Our target is a DUF1488 domain-containing protein from Cupriavidus. The site we are looking at consists mainly of a helix and the loop that follows it, with a neighbouring turn and the start of the chain to one side.

Here is the target sequence: MPKSFSIHSPQPSDDGEQVYFTIEANGAKSRGHISRSALDELAGGHIGDLGEVFDKHRDQIKEAAHLKWLVNPSLDPIVLSSDDF

And here is our starting binder, an antibody Fv: VH: EVQLVQSGAEVKKPGASVKVSCKASGYTFTDSRMHWVRQAPGQGLEWIGGIDPNNGLTIYRQKFQGRVTMTADTSTSTVYMELSSLRSEDTAVYYCARLGVVKIGPGKPSLRPVWGQGTLVTVSS VL: DVQVTQSPSSLSASVGDRVTITCRSSQSLLEGNGQTFLSWYLHKPGKAPQLLIYEASNRASGVPDRFSGSGSGTDFTLTISSLQPEDFATYYCMQNKTGPITFGQGTKVEIK

A model of the two together, with the target as the first chain:
């Protein structure tokens, strides 16, 4: 069964300012990243391990990435900031 | 050849609903999002909303929220837009579109924009 | 919501004229990755809209060199360097940085 839109493989950046992740849409892979400030907002202002915050809020991040993918089909990579939540 | 073919013109009374179809051919239907845009007489283009046909995720412009429903049928490669509680100001040509340049993955060529031929919906008493 | 506003609303021009249309966005259309999400469309009565320019300055496939786009951030310009008979139409800018997608009010380019 093909996955229609999923995100996986979160990897915090070396500078701690974002988390990279893989997007799979209809079998094609592309890149996304979410800013630390967006993750801080999702976590309610206190942030620990960025990967753990990402995993805890994975469904919200996926929905935001999917909506931006829908609206902005030429955006590459998909960039999520606080404005996308 | 990539085509979007829409259903024919409709005449409706205020308060009724209309359902416009948009049949896609010439590409993998689930690779691309579908958008609906309208133009009322003497007015500009107005985006109504969009749908991911693969899973039915939708986004609508707020003024249409509660009156518009977009659906997709992958077995027929068809997207539908239903607009309810019609008013005279809903008189317009309605277009379905693969809006903008679409990236579908690494190693795959981008998809060019494609528009349907338009469907005139007239709302009059 | 992001609004885009075009100027002028209409203009009259002759074949061979240089035509300039502007579009101003209420918010920056520059994304954090450096891309700018402003497009220009051409629309003739009875026909579907046609993409001319995407990402502010890129001509779409098959669009003649006389069409060019420029600008960044909030201020954008579509230029037709030498107007041709087939260019008499209404032109729209469109932003799709964020939903909802919005179009400018349109600029009608008329003969004369």
């Amino acid at each position: 069964m093909p996955k229609s839109f999923s995100i996986h493989s979160p990897q915090p950046s070396d500078d701690g300012e974002q988390v990279y992740f893989t997007i799979e849409a209809n079998g094609a892979k592309s890149r996304g990243h979410i800013s630390r400030s967006a993750l801080d907002e999702l976590a309610g202002g206190h942030i620990g391990d960025l990967g753990e915050v990402f995993d805890k809020h994975r469904d919200q991040i996926k929905e935001a990435a999917h909506l931006k993918w829908l609206v902005n089909p030429s955006l590459d990579p998909i960039v999520l900031s606080s404005d996308d939540f | 050849e990539v085509q979007l073919v829409q259903s024919g013109a409709e005449v409706k009374k205020p308060g009724a609903s209309v359902k416009v179809s948009c049949k896609a051919s010439g590409y993998t239907f689930t690779d691309s999002r579908m958008h609906w845009v309208r133009q009322a007489p003497g007015q500009g283009l107005e985006w109504i909303g969009g749908i991911d046909p693969n899973n039915g995720l939708t986004i609508y412009r707020q003024k249409f929220q509660g009156r518009v429903t977009m659906t997709a049928d992958t077995s027929t490669s068809t997207v539908y837009m239903e607009l309810s509680s019609l008013r005279s100001e809903d008189t317009a040509v309605y277009y379905c579109a693969r809006l903008g340049v679409v990236k579908i993955g690494p190693g795959k060529p981008s998809l060019r924009p494609v528009w349907g031929q338009g469907t005139l919906v007239t709302v009059s008493s | 919501d992001v609004q885009v506003t075009q100027s002028p609303s209409s203009l009259s021009a002759s074949v061979g004229d240089r035509v300039t249309i502007t579009c101003r966005s209420s918010q920056s259309l520059l994304e954090g990755n450096g891309q700018t999400f402003l497009s220009w469309y051409l629309h003739k009565p009875g026909k579907a809209p046609q993409l001319l320019i995407y990402e502010a300055s890129n001509r779409a496939s098959g669009v003649p060199d006389r069409f060019s786009g420029s600008g960044s951030g909030t201020d954008f310009t579509l230029t037709i360097s030498s107007l041709q008979p087939e260019d008499f139409a209404t032109y729209y800018c469109m932003q799709n940085k964020t939903g909802p997608i919005t179009f400018g009010q349109g600029t009608k380019v008329e003969i004369k």

Numbering runs sequentially along each chain, not by an antibody scheme. Every structure and every effect on binding here is a computed estimate, and none is measured. Each design alters the best sequence so far, which I call the parent sequence.

We begin with light-chain Asn33→Asp. According to the prediction, this variant binds the target worse than the parent sequence. The asparagine, in CDR-L1, hydrogen-bonds to the backbone of target Asp76 and rests against Val79. Aspartate yields no reliable complex, perhaps because it puts a negative charge beside an acidic residue.

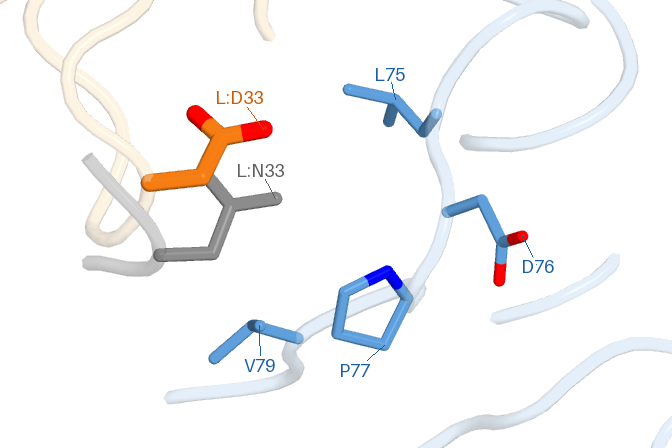
Light-chain Asn33→Asp is shown near target Asp76 and Val79, with the old side chain gray, the new one orange and target residues blue. Dashes in these pictures mark polar contacts in a single prediction; some don't hold up in repeat predictions, and the text doesn't count them.

Under light-chain Thr98→Trp, predicted binding is worse. This CDR-L3 threonine only grazes target Val71. Tryptophan offers far more surface, but the variant cannot be placed with confidence, so there may be no room for it.

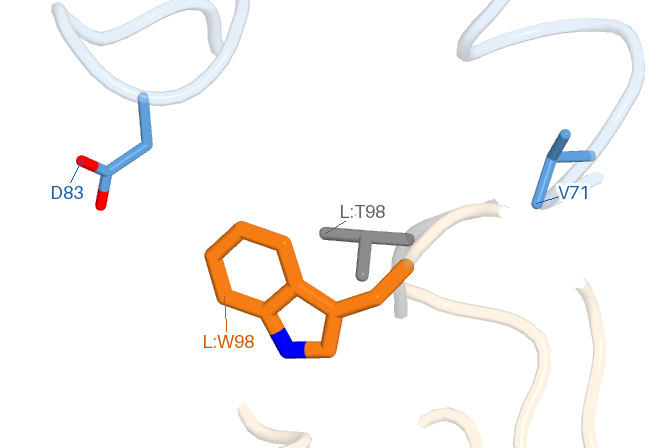
Light-chain Thr98→Trp is laid onto the earlier design's pose, near target Val71 and Asp83.

The light-chain Ile101→Tyr variant, modelled with the target, is seemingly a weaker binder. Isoleucine, also in CDR-L3, makes a hydrophobic contact with target Val71. With tyrosine the binding mode is uncertain, and a longer, polar-tipped ring may fit that valine poorly.

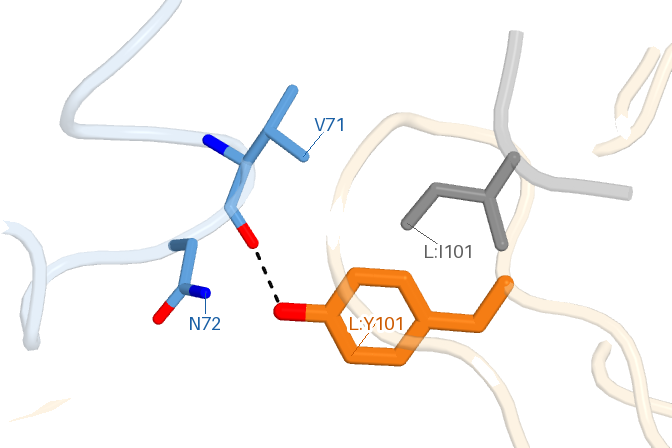
Light-chain Ile101→Tyr appears beside target Val71 and Asn72.

Heavy-chain Leu57→Asn is expected to make the binder less sticky. Leucine reaches from CDR-H2 to lie against His66 and Leu67 on the target helix. Asparagine gives no dependable structure, and my inference is that this patch prefers a nonpolar partner.

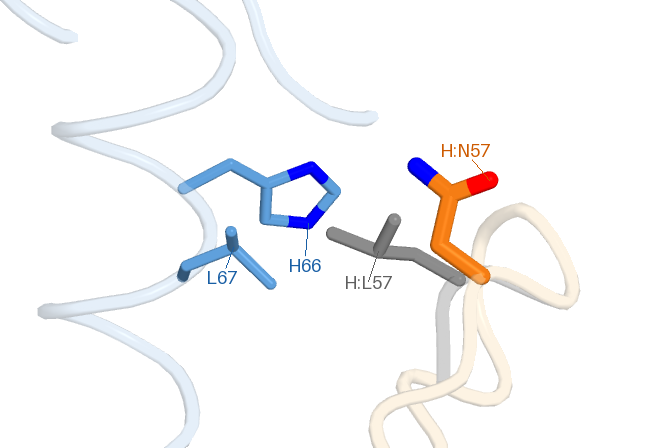
Heavy-chain Leu57→Asn is superimposed on the earlier design's pose, by target His66 and Leu67.

In the heavy-chain Arg33→Tyr variant, the computed hold on the target is weaker. This CDR-H1 arginine lies along target Trp69, Leu70 and Pro73 and hydrogen-bonds to the Trp69 backbone. Tyrosine's contacts cannot be trusted, but its broad, rigid ring may not settle where a flexible chain can.

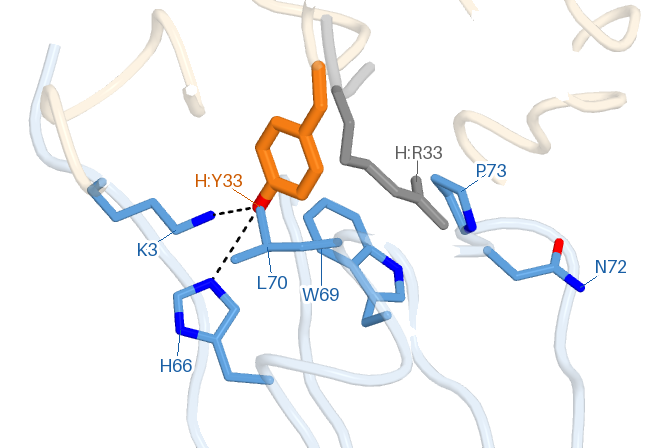
Heavy-chain Arg33→Tyr is drawn among target residues including Trp69, Leu70 and Pro73.

The prediction has heavy-chain Asp52→Asn binding worse than the parent sequence. The CDR-H2 aspartate hydrogen-bonds to target His66 and leans on Trp69. Asparagine is nearly the same shape, yet it leaves the complex in doubt, which suggests that the carboxylate itself matters next to that histidine.

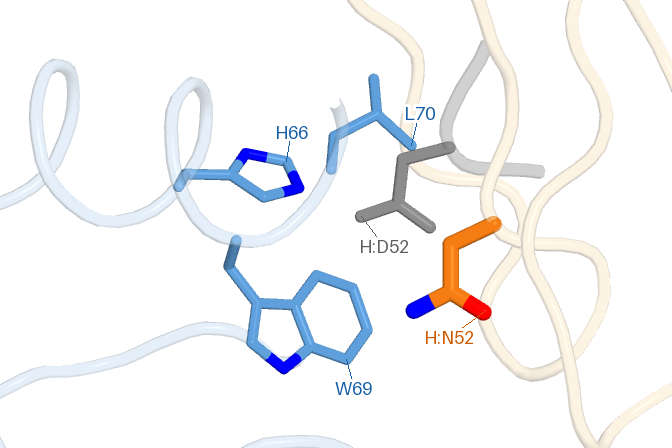
Heavy-chain Asp52→Asn is shown with target His66, Trp69 and Leu70.

With heavy-chain Lys103→Trp, modelled binding is worse. This CDR-H3 lysine pairs its backbone with that of target Pro73 and contacts Ser74 and Asp76. No convincing arrangement emerges for tryptophan, and a large aromatic may suit this polar, acidic stretch less than lysine does. Our parent sequence is still the starting one.

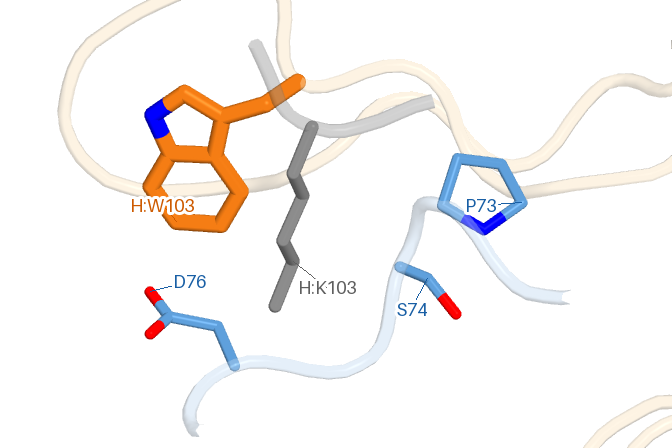
Heavy-chain Lys103→Trp appears alongside target Pro73, Ser74 and Asp76.

Modelled in the complex, heavy-chain Asn55→Ser seems a far stronger binder, and it becomes the parent sequence. The CDR-H2 asparagine just brushes target Ser4 and His66, while serine brushes only His66. Elsewhere, heavy-chain His35 gains contact with target Leu70, and heavy-chain Val101 loses its backbone-to-backbone hydrogen bond with target Ser74. A smaller residue might let the loop seat more comfortably, but these contacts do not explain so large a gain.

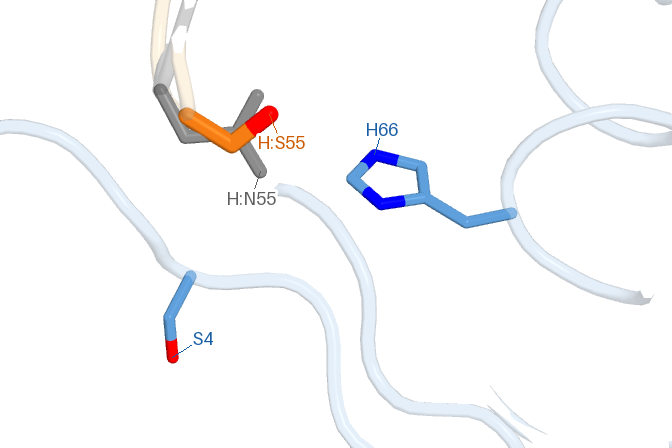
Heavy-chain Asn55→Ser is drawn with target Ser4 and His66.

Heavy-chain Arg33→Pro is predicted to make the binder stickier, and we carry it forward. Proline gives up arginine's hydrogen bond but still nestles against target Trp69, Leu70 and Pro73. Heavy-chain Asn54 gains a hydrogen bond to the backbone of target Lys3, while heavy-chain His35 loses contact with target Leu70, and CDR-L1 with target Val79. Recalling the tyrosine variant, we can infer that this hydrophobic patch favors something compact and nonpolar.

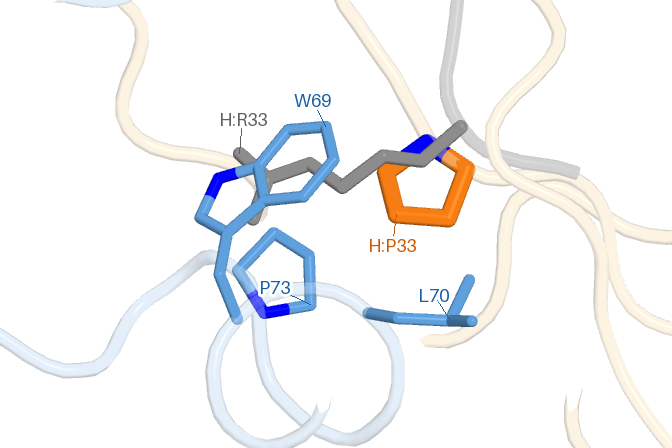
Heavy-chain Arg33→Pro is shown against target Trp69, Leu70 and Pro73.

In the heavy-chain Gly50→Tyr variant, the predicted grip is far weaker. This CDR-H2 glycine sits just within reach of target Leu70. Tyrosine produces no credible complex, probably because a site that holds no side chain has little space for a ring.

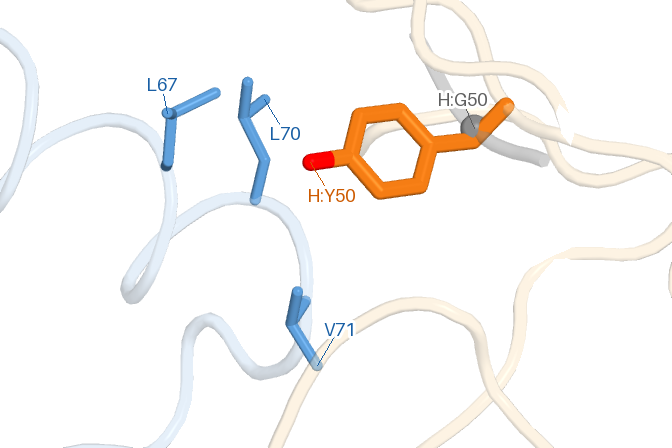
Heavy-chain Gly50→Tyr appears with target Leu67, Leu70 and Val71.

By the prediction, heavy-chain Asp52→Phe binds far worse than the parent sequence. Phenylalanine keeps the contact with target Trp69 and reaches Asn26, but it cannot hydrogen-bond to His66. Heavy-chain Pro33 also loses target Trp69, and hydrogen bonds to the target backbone at Lys3 and Pro73 disappear. As with asparagine, the likely lesson is that this position needs a small acid.

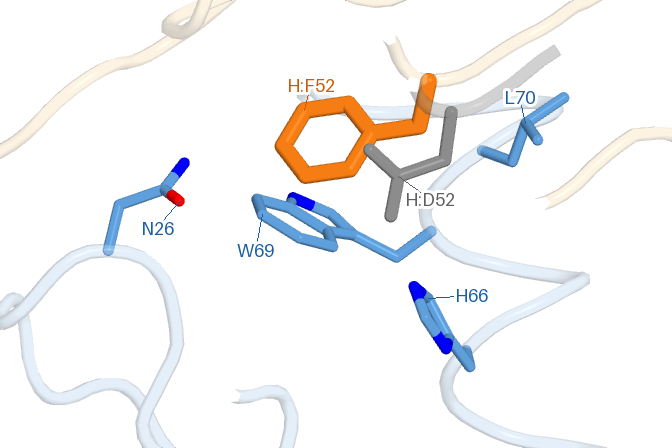
Heavy-chain Asp52→Phe is drawn amid target Asn26, His66, Trp69 and Leu70.

Under heavy-chain Leu57→Trp, computed binding is far worse. Tryptophan covers the same target residues that leucine now does: His66, Leu67 and Leu70. Nearby heavy-chain residues gain some contact, but heavy-chain Asn54 loses its hydrogen bond to target Lys3, and light-chain Asn33 lets go of target Pro77. The extra bulk may shift the binder enough to disturb both edges of the site.

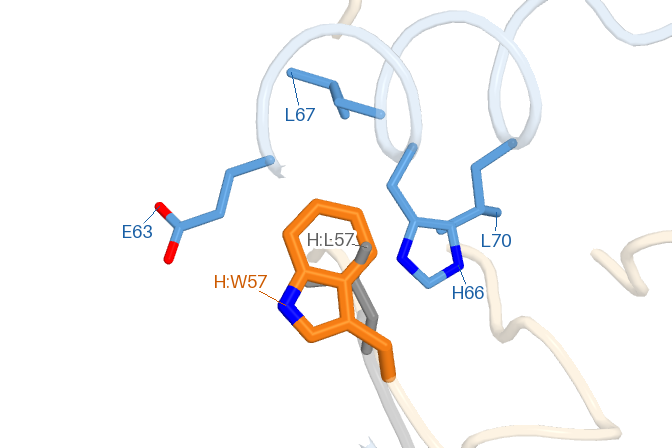
Heavy-chain Leu57→Trp is shown by target Glu63, His66, Leu67 and Leu70.

The light-chain Glu31→Ser variant, as modelled, looks like a stronger binder, so this change joins the parent sequence. The CDR-L1 glutamate forms a salt bridge with target Lys68 and touches Leu75, whereas serine makes no lasting contact. Hydrogen bonds to the target backbone at Pro73, Ser74 and Pro77 go as well. In exchange, the backbone of heavy-chain Asp31 bonds to target Asn26, and heavy-chain His35 and Asp52 close against target Leu70. Releasing the light chain here may let the heavy chain sit better, so a salt bridge need not be a net benefit.

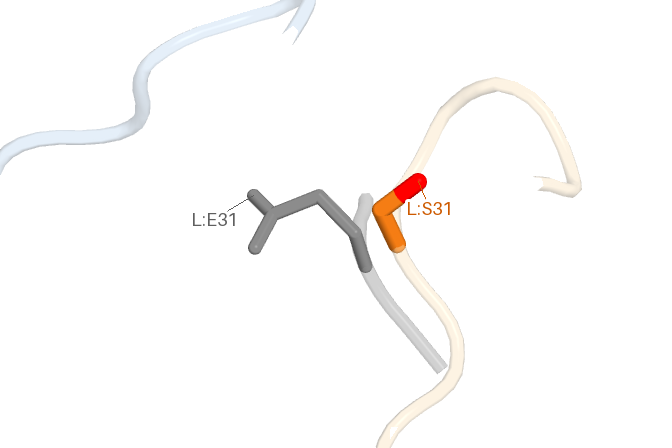
Light-chain Glu31→Ser is shown with the old binder laid onto the new pose and no target residue close enough to draw.

Heavy-chain Leu57→Ile leaves the binder about as sticky in the prediction, and the parent sequence stays. Isoleucine retains target His66 and Leu67, although both it and heavy-chain Asp52 lose contact with target Leu70. Set beside asparagine and tryptophan, this points to a medium-sized aliphatic side chain, with some freedom in its branching.

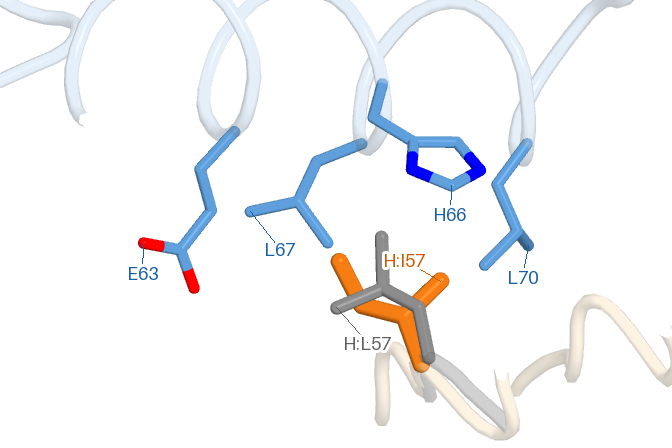
Heavy-chain Leu57→Ile appears near target Glu63, His66, Leu67 and Leu70.

In the heavy-chain Ile51→Met variant, the modelled hold is essentially unchanged, so we keep isoleucine. Either residue at this CDR-H2 position only skims target Leu70. Heavy-chain His35 and Asp52 lose contact with target Val71 and Leu70 respectively, at no apparent cost.

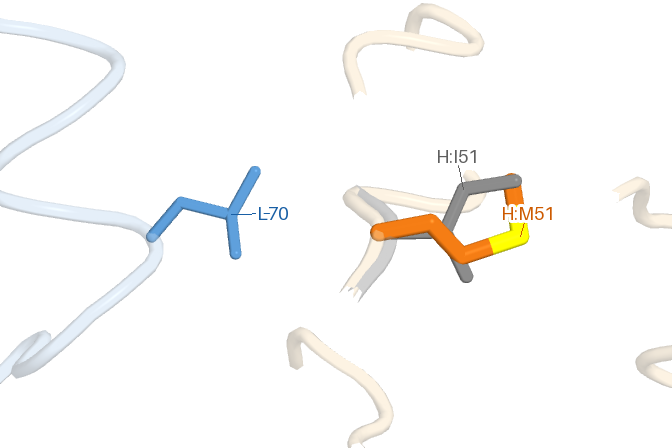
Heavy-chain Ile51→Met is drawn with target Leu70.

According to the prediction, light-chain Glu55→Tyr binds much like the parent sequence, which we retain. The CDR-L2 glutamate has no persistent partner on the target. Tyrosine hydrogen-bonds to target Ser74, and light-chain Asn33 gains a backbone-to-backbone bond with target Asp76. Such bonds may do little more than replace bonds to water.

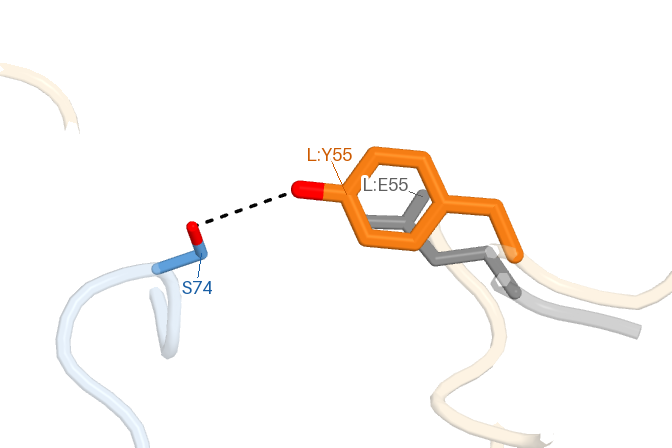
Light-chain Glu55→Tyr is shown next to target Ser74.

Under light-chain Gln35→Phe, expected binding is about the same, and glutamine stays. In the parent sequence, this CDR-L1 residue only lightly meets target Ser74 and Asp76. Phenylalanine finds no stable contact, so there is seemingly little to lose or gain.

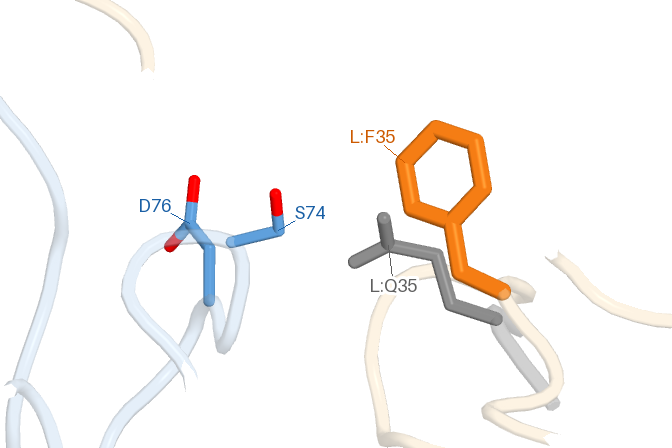
Light-chain Gln35→Phe appears with target Ser74 and Asp76.

The best design overall is therefore heavy-chain Asn55→Ser + heavy-chain Arg33→Pro + light-chain Glu31→Ser. It is predicted to bind far better than the start, with a confidently modelled interface.

Here is its sequence: VH: EVQLVQSGAEVKKPGASVKVSCKASGYTFTDSPMHWVRQAPGQGLEWIGGIDPNSGLTIYRQKFQGRVTMTADTSTSTVYMELSSLRSEDTAVYYCARLGVVKIGPGKPSLRPVWGQGTLVTVSS VL: DVQVTQSPSSLSASVGDRVTITCRSSQSLLSGNGQTFLSWYLHKPGKAPQLLIYEASNRASGVPDRFSGSGSGTDFTLTISSLQPEDFATYYCMQNKTGPITFGQGTKVEIK

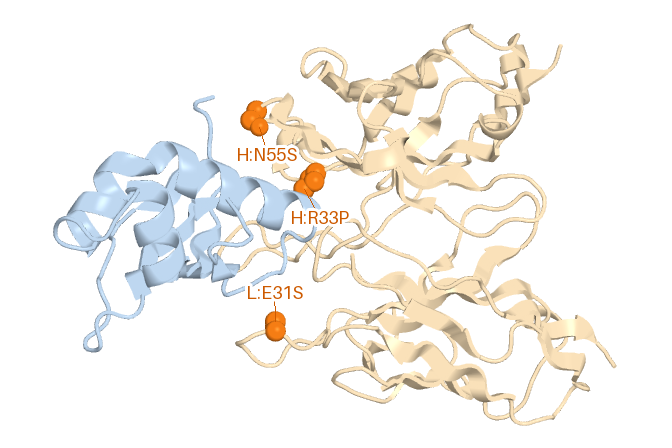
The whole final complex is shown with the target pale blue, the binder pale orange and the side chains that differ from the start as orange spheres.

So what does this target want? The predictions favor close, modestly sized nonpolar cover for its helix and the start of its loop. Heavy-chain Pro33 sits on target Trp69, Leu70 and Pro73, and leucine or isoleucine at heavy-chain 57 covers target His66 and Leu67. Heavy-chain His35 and Ile59 meet target Leu70, and light-chain Ile101 meets target Val71.

Around that core, they favor heavy-chain Asp52 bonding to target His66. The modelled interface also has heavy-chain Asn54 and the CDR-H1 backbone bonding to target Asn26, while CDR-H3 and light-chain Asn33, Phe37 and Asn96 hold the target loop from Asn72 to Asp76. At heavy-chain 55 and light-chain 31, a small serine is preferred to the starting residue.

They argue against aromatic bulk at heavy-chain 33, 50, 52, 57 and 103 or light-chain 98 and 101. They also disfavor asparagine at heavy-chain 52 or 57, and an acid at light-chain 33, beside the target's Asp76.